# Minibinder design against a Solirubrobacter thiamine pyrophosphate-binding protein

The target was a thiamine pyrophosphate-binding protein from Solirubrobacter, possibly a single domain of it.

Target sequence: MSWQHELADAFVDAGVEVAAWVPDKRLAPIGERLVARGLTLRTLTREEECFGYAAGYRAAGGMPLVLLQCSGLGNSLNAIGSLVIPYGFGFPAVLSMRGTLGERNPSQMPLGRTTAGILDLLGVQPFSLAAGGDAARMARGAVATAEGARVLAPIILESALELT

Starting binder sequence: MLLKIELDKGRVLFLFEGIGYYEVIIFDKIKKDVVKVVKAPKTDDDELEIKVNVDGKIYKVIIKQ

Co-folded model of the target and the binder:
């Protein structure tokens, strides 16, 4: 079983009901597995819209997931800082990394290097999934933390993991 | 401030206030999904009108600013 399938299956088993994203190649195997498990995968135009969608789903009492490429964190800062955090909308997110060693697109380099730092400055505790890490435990922990503490619980996919 | 309004057709409207904007979200209880998200920037006007179209039905939210 791939780590992407292990992660997706564990989110479903933990009670995630829908996912939102702007399509991304590195996140696609996760999204496809979620759909195969029966979840709706909502495609949106801008990454910030995923957080509005998730906030509404959470306000209605459900548990959403956001799949986000790390460059989209920049256009989501207002939604995270002024909507998700102040209202206490707790849900998991998965962040794929770019702009680390081997990245060819220069527009990705600044955000790829600073993703964890930006989340830390927002007061959001990130969790990193490394190569060989326990994806199922990470997904279960993120949902439990998001639900129990009413916080955004992002899982950062380390670059070495995404190469496997 | 969170505002929740029951609408027709099993829909619920949520209104959230962010920094510089309002967000109107329509949740459909029958589909069990969010069916519309509208982000409206705040203005200097005394009233802000937000129109939300869901499958041809238009809902209006009027906010005193």
């Amino acid at each position: 079983m791939s780590w992407q399938h292990e992660l997706a299956d564990a989110f479903v088993d933990a009670g995630v009901e829908v996912a939102a994203w702007v399509p991304d190649k590195r996140l696609a195997p996760i999204g496809e597995r979620l759909v195969a498990r029966g979840l709706t995968l909502r495609t949106l135009t801008r990454e910030e819209e995923c957080f509005g969608y998730a906030a509404g789903y959470r306000a209605a009492g459900g548990m959403p997931l956001v799949l986000l490429q790390c460059s989209g964190l920049g256009n989501s800062l207002n939604a995270i800082g002024s909507l998700v955090i102040p209202y206490g909308f707790g849900f998991p997110a998965v962040l794929s990394m770019r702009g680390t060693l081997g990245e060819r697109n220069p527009s990705q380099m600044p955000l790829g290097r600073t993703t964890a730092g930006i989340l830390d400055l927002l007061g959001v505790q990130p969790f990193s999934l490394a190569a060989g890490g326990d994806a199922a435990r990470m997904a279960r922990g993120a949902v439990a933390t998001a639900e129990g503490a009413r916080v955004l619980a992002p899982i950062i996919l380390e670059s070495a993991l995404e190469l496997t | 401030m969170l505002l929740k309004i029951e609408l027709d057709k099993g829909r619920v409207l949520f209104l959230f206030e962010g920094i510089g904007y309002y967000e109107v979200i329509i949740f459909d209880k029958i589909k069990k999904d969010v069916v519309k998200v509208v982000k409206a920037p705040k203005t200097d006007d005394d009233e802000l009108e937000i129109k939300v179209n869901v499958d041809g039905k238009i809902y209006k939210v009027i906010i005193k600013q």

All structures and binding outcomes described here came from computation, and none was measured experimentally.

## Step 1: Binder positions 1 and 17

Changing methionine 1 to leucine and glutamate 17 to glycine was predicted to compromise binding, so the starting design remained the baseline. Loop residue 1 still only grazed target Tyr87, and strand residue 17 kept its backbone hydrogen bond to that tyrosine. These contacts did not explain the decline, although glycine may have loosened the strand.

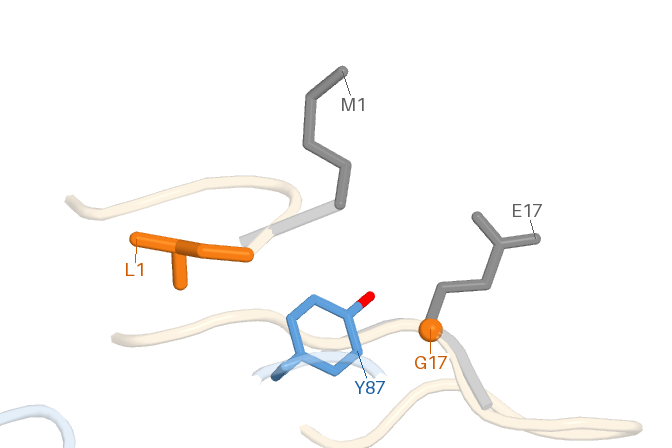
Methionine 1 to leucine and glutamate 17 to glycine beside target Tyr87, with old side chains gray, new ones orange and target residues blue. The close-ups each come from a single predicted structure, whose polar contacts are dashed; the text goes by what most predictions agree on, which may be fewer bonds.

## Step 2: Binder positions 14 and 23

For predicted binding, phenylalanine 14 to valine with glutamate 23 to aspartate was highly detrimental. The ring of Phe14, on the second strand, had covered target Ala59 and Ala60, whereas valine scarcely reached Ala59. On the third strand, Asp23 kept a faint contact with target Leu83 but no longer reached Gly52. Binder Lys4 gained a hydrogen bond to the backbone of target Ala59, which apparently could not replace the lost packing.

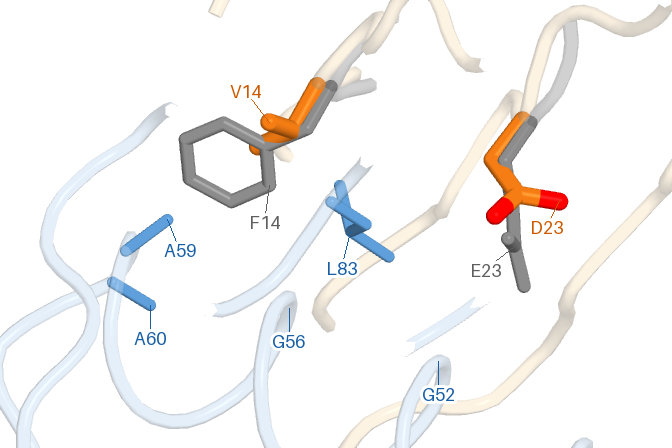
Phenylalanine 14 to valine and glutamate 23 to aspartate, with target Gly52, Ala59, Ala60 and Leu83.

## Step 3: Binder positions 21 and 27

A variant carrying tyrosine 21 to tryptophan and phenylalanine 27 to leucine was built from the baseline. It was predicted to be much the weaker binder and could not be placed reliably on the target. Within the third strand, Tyr21 had brushed target Asn78, Ala79, Ser82 and Leu83, while Phe27 had rested on Tyr57 and Ala60. Crowding by tryptophan, loss of the ring at 27, or both could have been responsible.

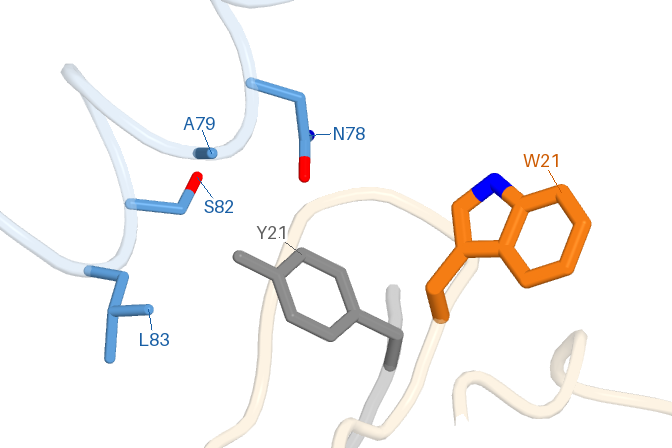
Tyrosine 21 to tryptophan, with target Asn78, Ala79, Ser82 and Leu83.

## Step 4: Binder positions 14 and 27

What phenylalanine 14 to glutamate and phenylalanine 27 to tryptophan produced was weaker predicted binding. Glu14 made little contact with target Ala59, a nonpolar partner poorly suited to a charge. Trp27 covered Ala59 and Ala60, perhaps partly standing in for Phe14, but gave up the packing on Tyr57. A salt bridge also appeared between binder Lys32 and target Glu17.

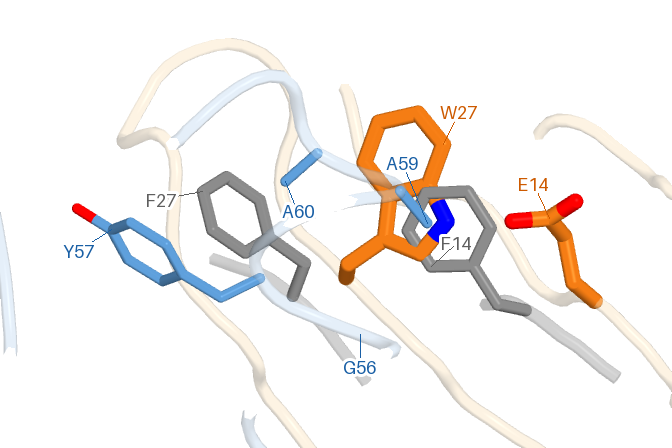
Phenylalanine 14 to glutamate and phenylalanine 27 to tryptophan, with target Tyr57, Ala59 and Ala60.

## Step 5: Binder position 16

One substitution was made in the binder: phenylalanine 16 to glutamine. The outcome was a steep decline in predicted binding, with no dependable model of the complex. Phe16 had projected from the second strand onto target Leu83, Tyr87 and Phe89. A polar amide is a poor match for such a hydrophobic cluster, which suggested that the ring was a central anchor.

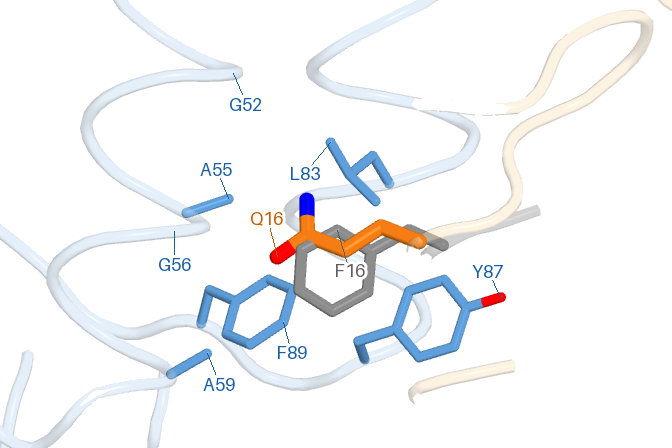
Phenylalanine 16 to glutamine, with target residues including Leu83, Tyr87 and Phe89.

## Step 6: Binder positions 21 and 34

With tyrosine 21 changed to histidine and valine 34 to alanine, binding was expected to be severely compromised. Val34, on the fourth strand, had nestled against target Tyr53, Gly56 and Tyr57 and made a backbone hydrogen bond to Arg42. Alanine retained only the Tyr53 contact. His21 grazed just target Asn78 and Ser82, and binder Ile19 lost its backbone hydrogen bond to Ser82. Shrinking either side chain may have loosened the fit.

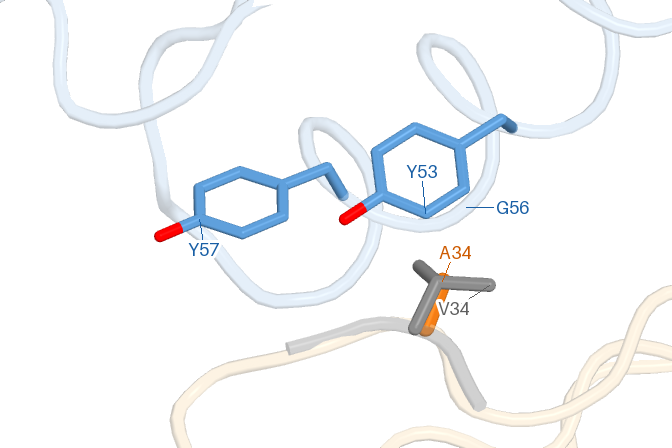
Valine 34 to alanine, with target Tyr53, Gly56 and Tyr57.

## Step 7: Binder positions 23 and 63

As far as predicted binding went, glutamate 23 to leucine with isoleucine 63 to valine was about neutral, and neither was carried forward. Leu23 packed against target Leu83, which glutamate had only skimmed, while residue 63 on the last strand had no lasting target contact in either form. Binder Tyr21 gained a hydrogen bond to target Asn78, and binder Lys32 again paired with target Glu17. Why these additions brought no clear benefit was not evident.

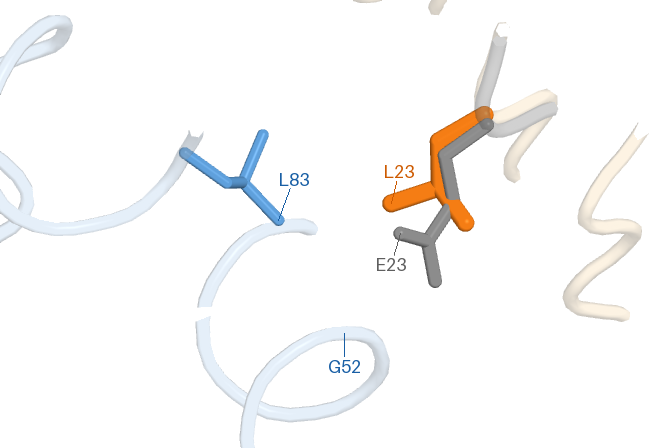
Glutamate 23 to leucine, with target Gly52 and Leu83.

## Step 8: Binder position 17

The glutamate 17 to proline variant was built from the baseline and was modelled as the weaker binder. The backbone hydrogen bond to target Tyr87 survived, but those from binder Ile19 to target Ser82 and from binder Lys32 to target Tyr57 were lost. Lys32 did gain its salt bridge. Proline, like glycine in step 1, tends to disfavor a regular strand and may have disturbed the alignment of nearby residues.

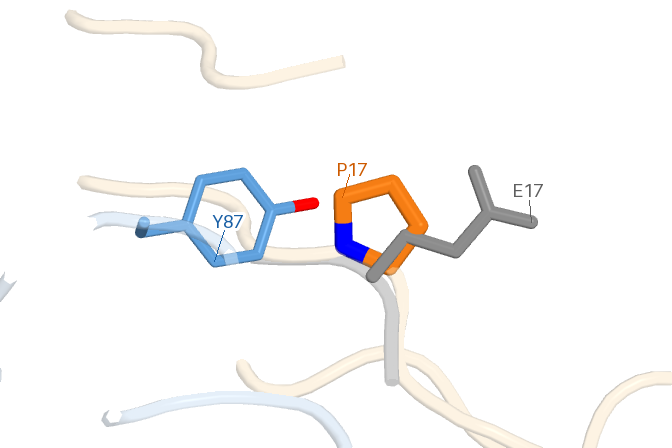
Glutamate 17 to proline, beside target Tyr87.

## Step 9: Binder positions 1 and 14

Together, methionine 1 to leucine and phenylalanine 14 to histidine produced much weaker predicted binding. Leu1 remained marginal to target Tyr87, and His14 still lay on Ala59 and Ala60. However, binder Ile19 lost its backbone hydrogen bonds to target Asn78 and Ser82, while the Lys32 salt bridge reappeared. A polar ring may have suited the alanine patch less well, though its effect was not isolated.

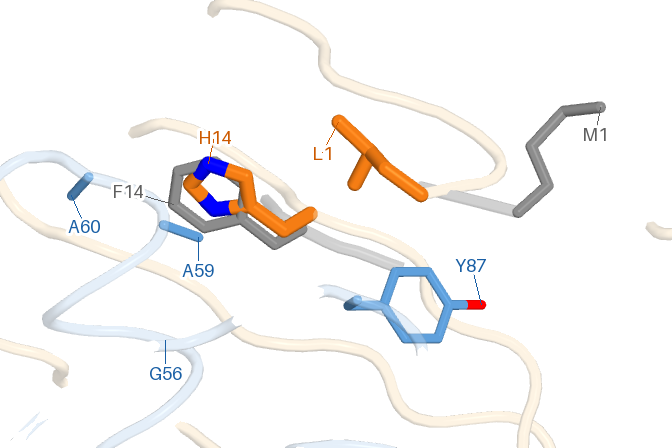
Methionine 1 to leucine and phenylalanine 14 to histidine, with target Ala59, Ala60 and Tyr87.

## Step 10: Binder positions 21 and 33

The binder received tyrosine 21 to tryptophan and aspartate 33 to leucine. Predicted binding declined sharply, and the binder's placement became uncertain. Asp33, on the fourth strand, had formed a salt bridge with target Arg42 and both hydrogen-bonded to and packed against Tyr53. Leucine could supply neither polar interaction. Trp21 had also accompanied an uncertain placement in step 3, so either substitution might have been the cause.

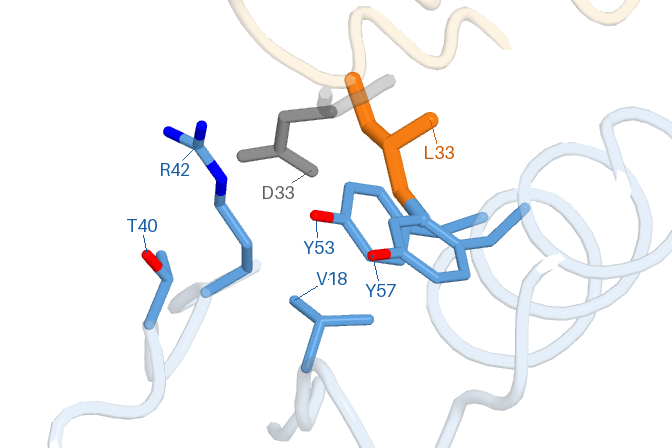
Aspartate 33 to leucine, with target residues including Arg42, Tyr53 and Tyr57.

## Step 11: Binder positions 17 and 25

Changing glutamate 17 to threonine and isoleucine 25 to glycine was predicted to compromise binding badly. No trustworthy arrangement of the complex emerged. Ile25 had reached from the third strand onto target Gly56, which has no side chain of its own to fill the gap. Threonine generally suits strands and could in principle keep the backbone bond to target Tyr87, making the glycine the likelier, though unproven, cause.

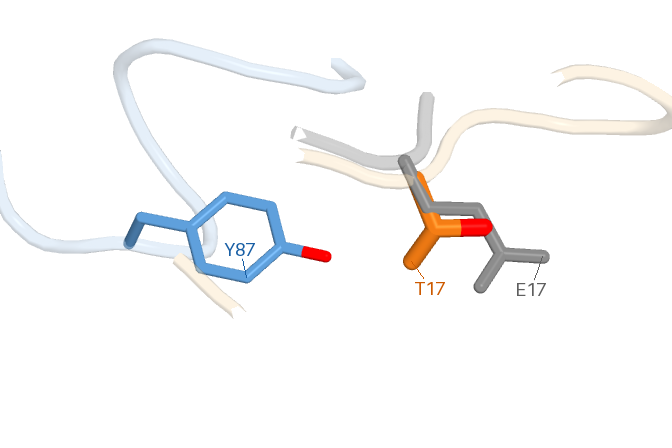
Glutamate 17 to threonine, beside target Tyr87.

## Step 12: Binder position 19

For predicted binding, isoleucine 19 to threonine was beneficial, and this variant became the baseline. The loop residue kept its backbone hydrogen bonds to target Asn78 and Ser82 but stopped packing on Ser82. A smaller, polar side chain may have sat more comfortably beside these polar residues. The salt bridge from binder Lys32 to target Glu17 also formed, but having appeared in poorer variants too, it was unlikely to be the whole explanation.

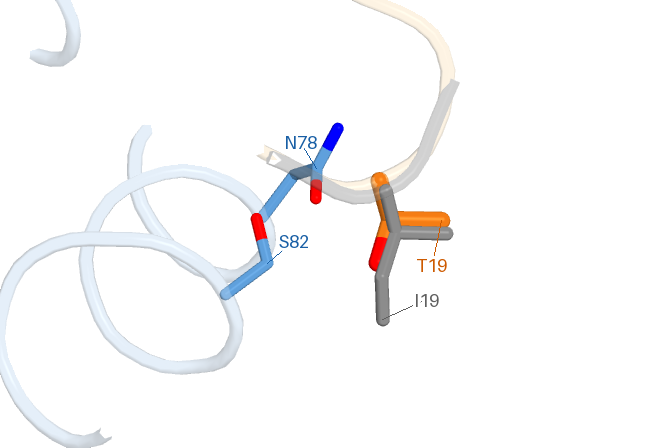
Isoleucine 19 to threonine, with target Asn78 and Ser82.

## Step 13: Binder positions 2 and 25

A variant with leucine 2 to isoleucine and isoleucine 25 to leucine was built from the Thr19 baseline. It was predicted to be the weaker binder. Loop residue 2 touched target Tyr87 only lightly before and after, and residue 25 stayed on Gly56, so the contacts offered no explanation. Leucine lacks isoleucine's branch next to the backbone, a feature that may have helped the strand at 25.

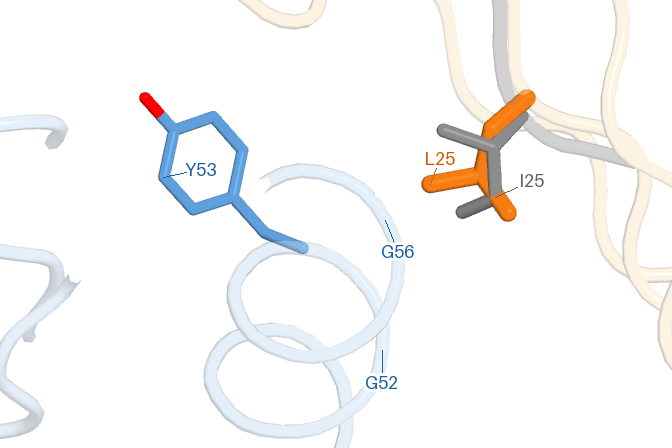
Isoleucine 25 to leucine, with target Gly52, Tyr53 and Gly56.

## Step 14: Binder positions 25 and 27

What isoleucine 25 to phenylalanine and phenylalanine 27 to valine produced was far weaker predicted binding. Phe25 spread across target Gly52 as well as Gly56, and Val27 added Gly56 to its contacts with Tyr57 and Ala60. Yet binder Lys32 lost its backbone hydrogen bond to target Tyr57. Moving the bulk along the strand may have changed how the sheet sat on the target helix, even though it touched more of it.

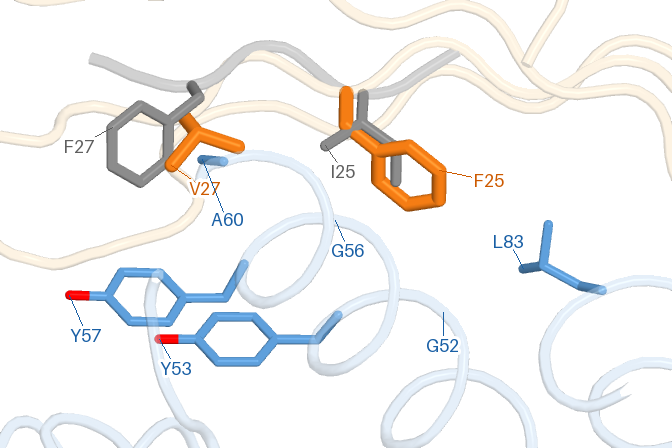
Isoleucine 25 to phenylalanine and phenylalanine 27 to valine, with target Gly52, Gly56, Tyr57 and Ala60.

## Step 15: Binder positions 27 and 33

The substitutions here were phenylalanine 27 to leucine and aspartate 33 to asparagine. The outcome was a large drop in predicted binding, without a credible bound position. Leucine removed the ring that had lain on target Tyr57 and Ala60. Asparagine kept aspartate's shape but lacked the charge for a salt bridge to target Arg42. Both losses were plausible causes, and they could not be separated.

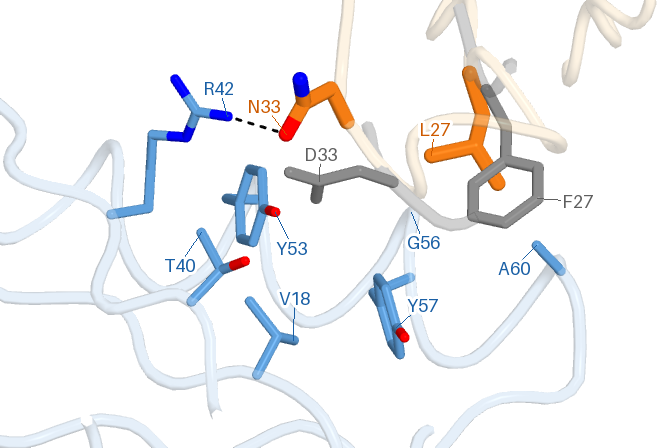
Phenylalanine 27 to leucine and aspartate 33 to asparagine, with target Arg42, Tyr53, Tyr57 and Ala60.

## Step 16: Binder positions 32 and 37

Changing lysine 32 to arginine and valine 37 to methionine was predicted to improve binding, and both were carried into the baseline. On the fourth strand, Arg32 preserved the salt bridge to target Glu17 and the backbone hydrogen bond to Tyr57, while Met37 packed on Tyr53 as valine had. With the same partners throughout, the contacts left the gain unexplained. Arginine's broader charged group or methionine's flexible reach might have refined the fit.

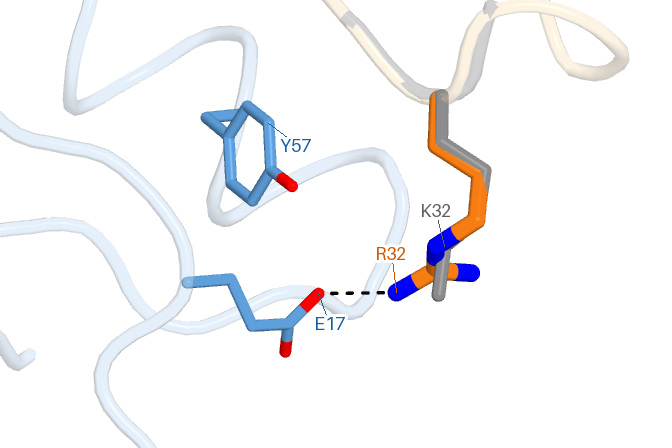
Lysine 32 to arginine, with target Glu17 and Tyr57.

## Step 17: Binder positions 18 and 25

As far as predicted binding went, glycine 18 to leucine with isoleucine 25 to valine was beneficial, and the pair joined the baseline. Gly18, on the second strand, had only brushed target Ser82, whereas leucine packed against nonpolar Ala79 and Leu83. Val25 stayed on target Gly56 and kept a branch next to the backbone. The added hydrophobic packing was the more obvious explanation, but neither substitution was tested alone.

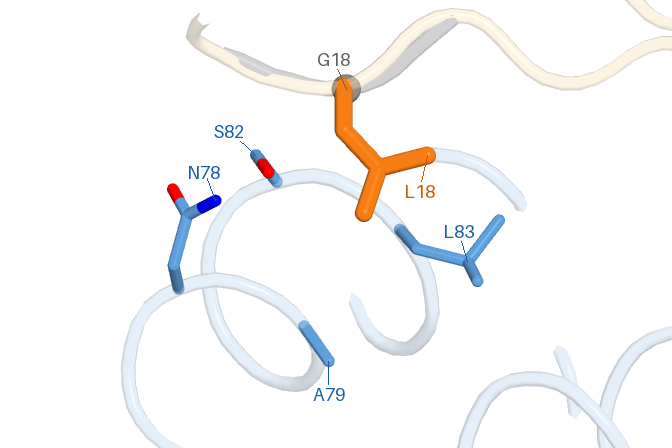
Glycine 18 to leucine, with target Asn78, Ala79, Ser82 and Leu83.

## Step 18: Binder position 16

The phenylalanine 16 to leucine variant, built from the updated baseline, was predicted to bind more weakly. By this stage Phe16 contacted target Ala55, Gly56, Ala59, Leu83, Tyr87 and Phe89, of which leucine retained only Leu83 and Phe89. Binder Leu18 also stopped packing on target Leu83, as did binder Val34 on target Gly56. Taken with step 5, this suggested that the site needed the ring's breadth as well as its hydrophobicity.

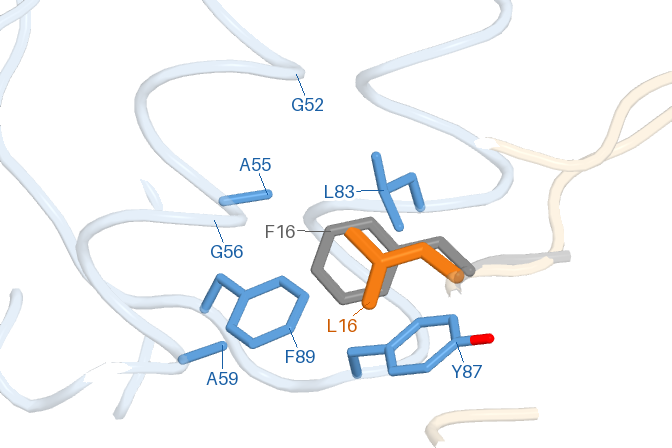
Phenylalanine 16 to leucine, with target Ala55, Gly56, Ala59, Leu83, Tyr87 and Phe89.

## Step 19: Binder positions 18 and 23

Together, leucine 18 to glutamine and glutamate 23 to isoleucine produced much weaker predicted binding. Gln18 merely skimmed target Asn78, Ala79, Ser82 and Leu83, and Ile23 hardly met Leu83. Binder Met1 replaced Leu2 against target Tyr87, and binder Met37 gained packing on target Glu49. Since step 7 had tolerated a hydrophobic residue at 23, losing the Leu18 packing seemed the likelier cause.

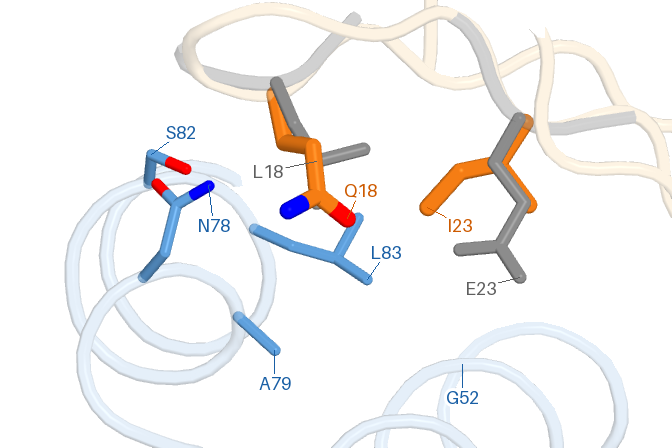
Leucine 18 to glutamine and glutamate 23 to isoleucine, with target Asn78, Ala79, Ser82 and Leu83.

## The final design

The best design was the baseline from step 17, carrying Leu18, Thr19, Val25, Arg32 and Met37. It was predicted to bind far better than the starting design, with a confidently modelled interface.

Final binder sequence: MLLKIELDKGRVLFLFELTGYYEVVIFDKIKRDVVKMVKAPKTDDDELEIKVNVDGKIYKVIIKQ

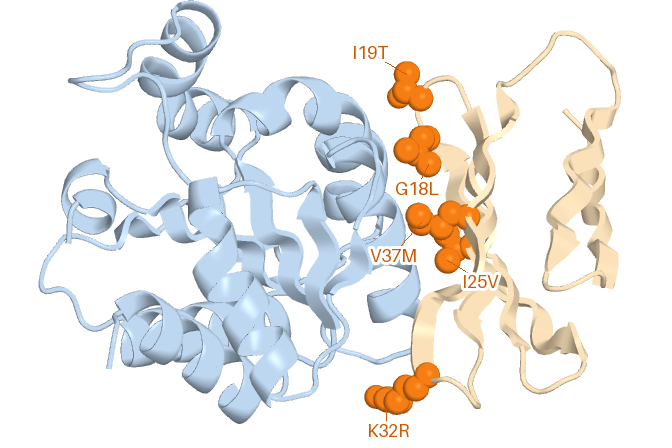
The whole final complex, with the target pale blue, the binder pale orange and side chains that differ from the start as orange spheres.

## What the target wants from a binder

The predictions favored hydrophobic strand residues laid across the target's helices. Binder Phe16 had the clearest support, spanning from target Ala55, Gly56 and Ala59 to Leu83, Tyr87 and Phe89. Paired substitutions also pointed to phenylalanine at binder position 14 over target Ala59 and Ala60, and at 27 over Tyr57 and Ala60. Aliphatic side chains filled in around them, with binder Leu18 on target Ala79 and Leu83, compact Val25 on Gly56, and Val34 and Met37 on Tyr53.

Around this core, the predictions favored a small polar threonine at binder position 19, whose backbone bonded to target Asn78 and Ser82. Complementary charges completed the interface: binder Arg32 met target Glu17, binder Asp33 met target Arg42, and binder Lys39, which was never varied, met target Glu48.

The predictions argued most directly against glutamine or leucine at binder position 16 and proline at 17. With less certainty, because the substitutions came in pairs, they disfavored polar residues at 14 and 18, glycine at 17 or 25, leucine or phenylalanine at 25, shrinking 27 or 34, replacing Tyr21, and removing the charge at 33. Extra contacts alone did not reliably improve predicted binding.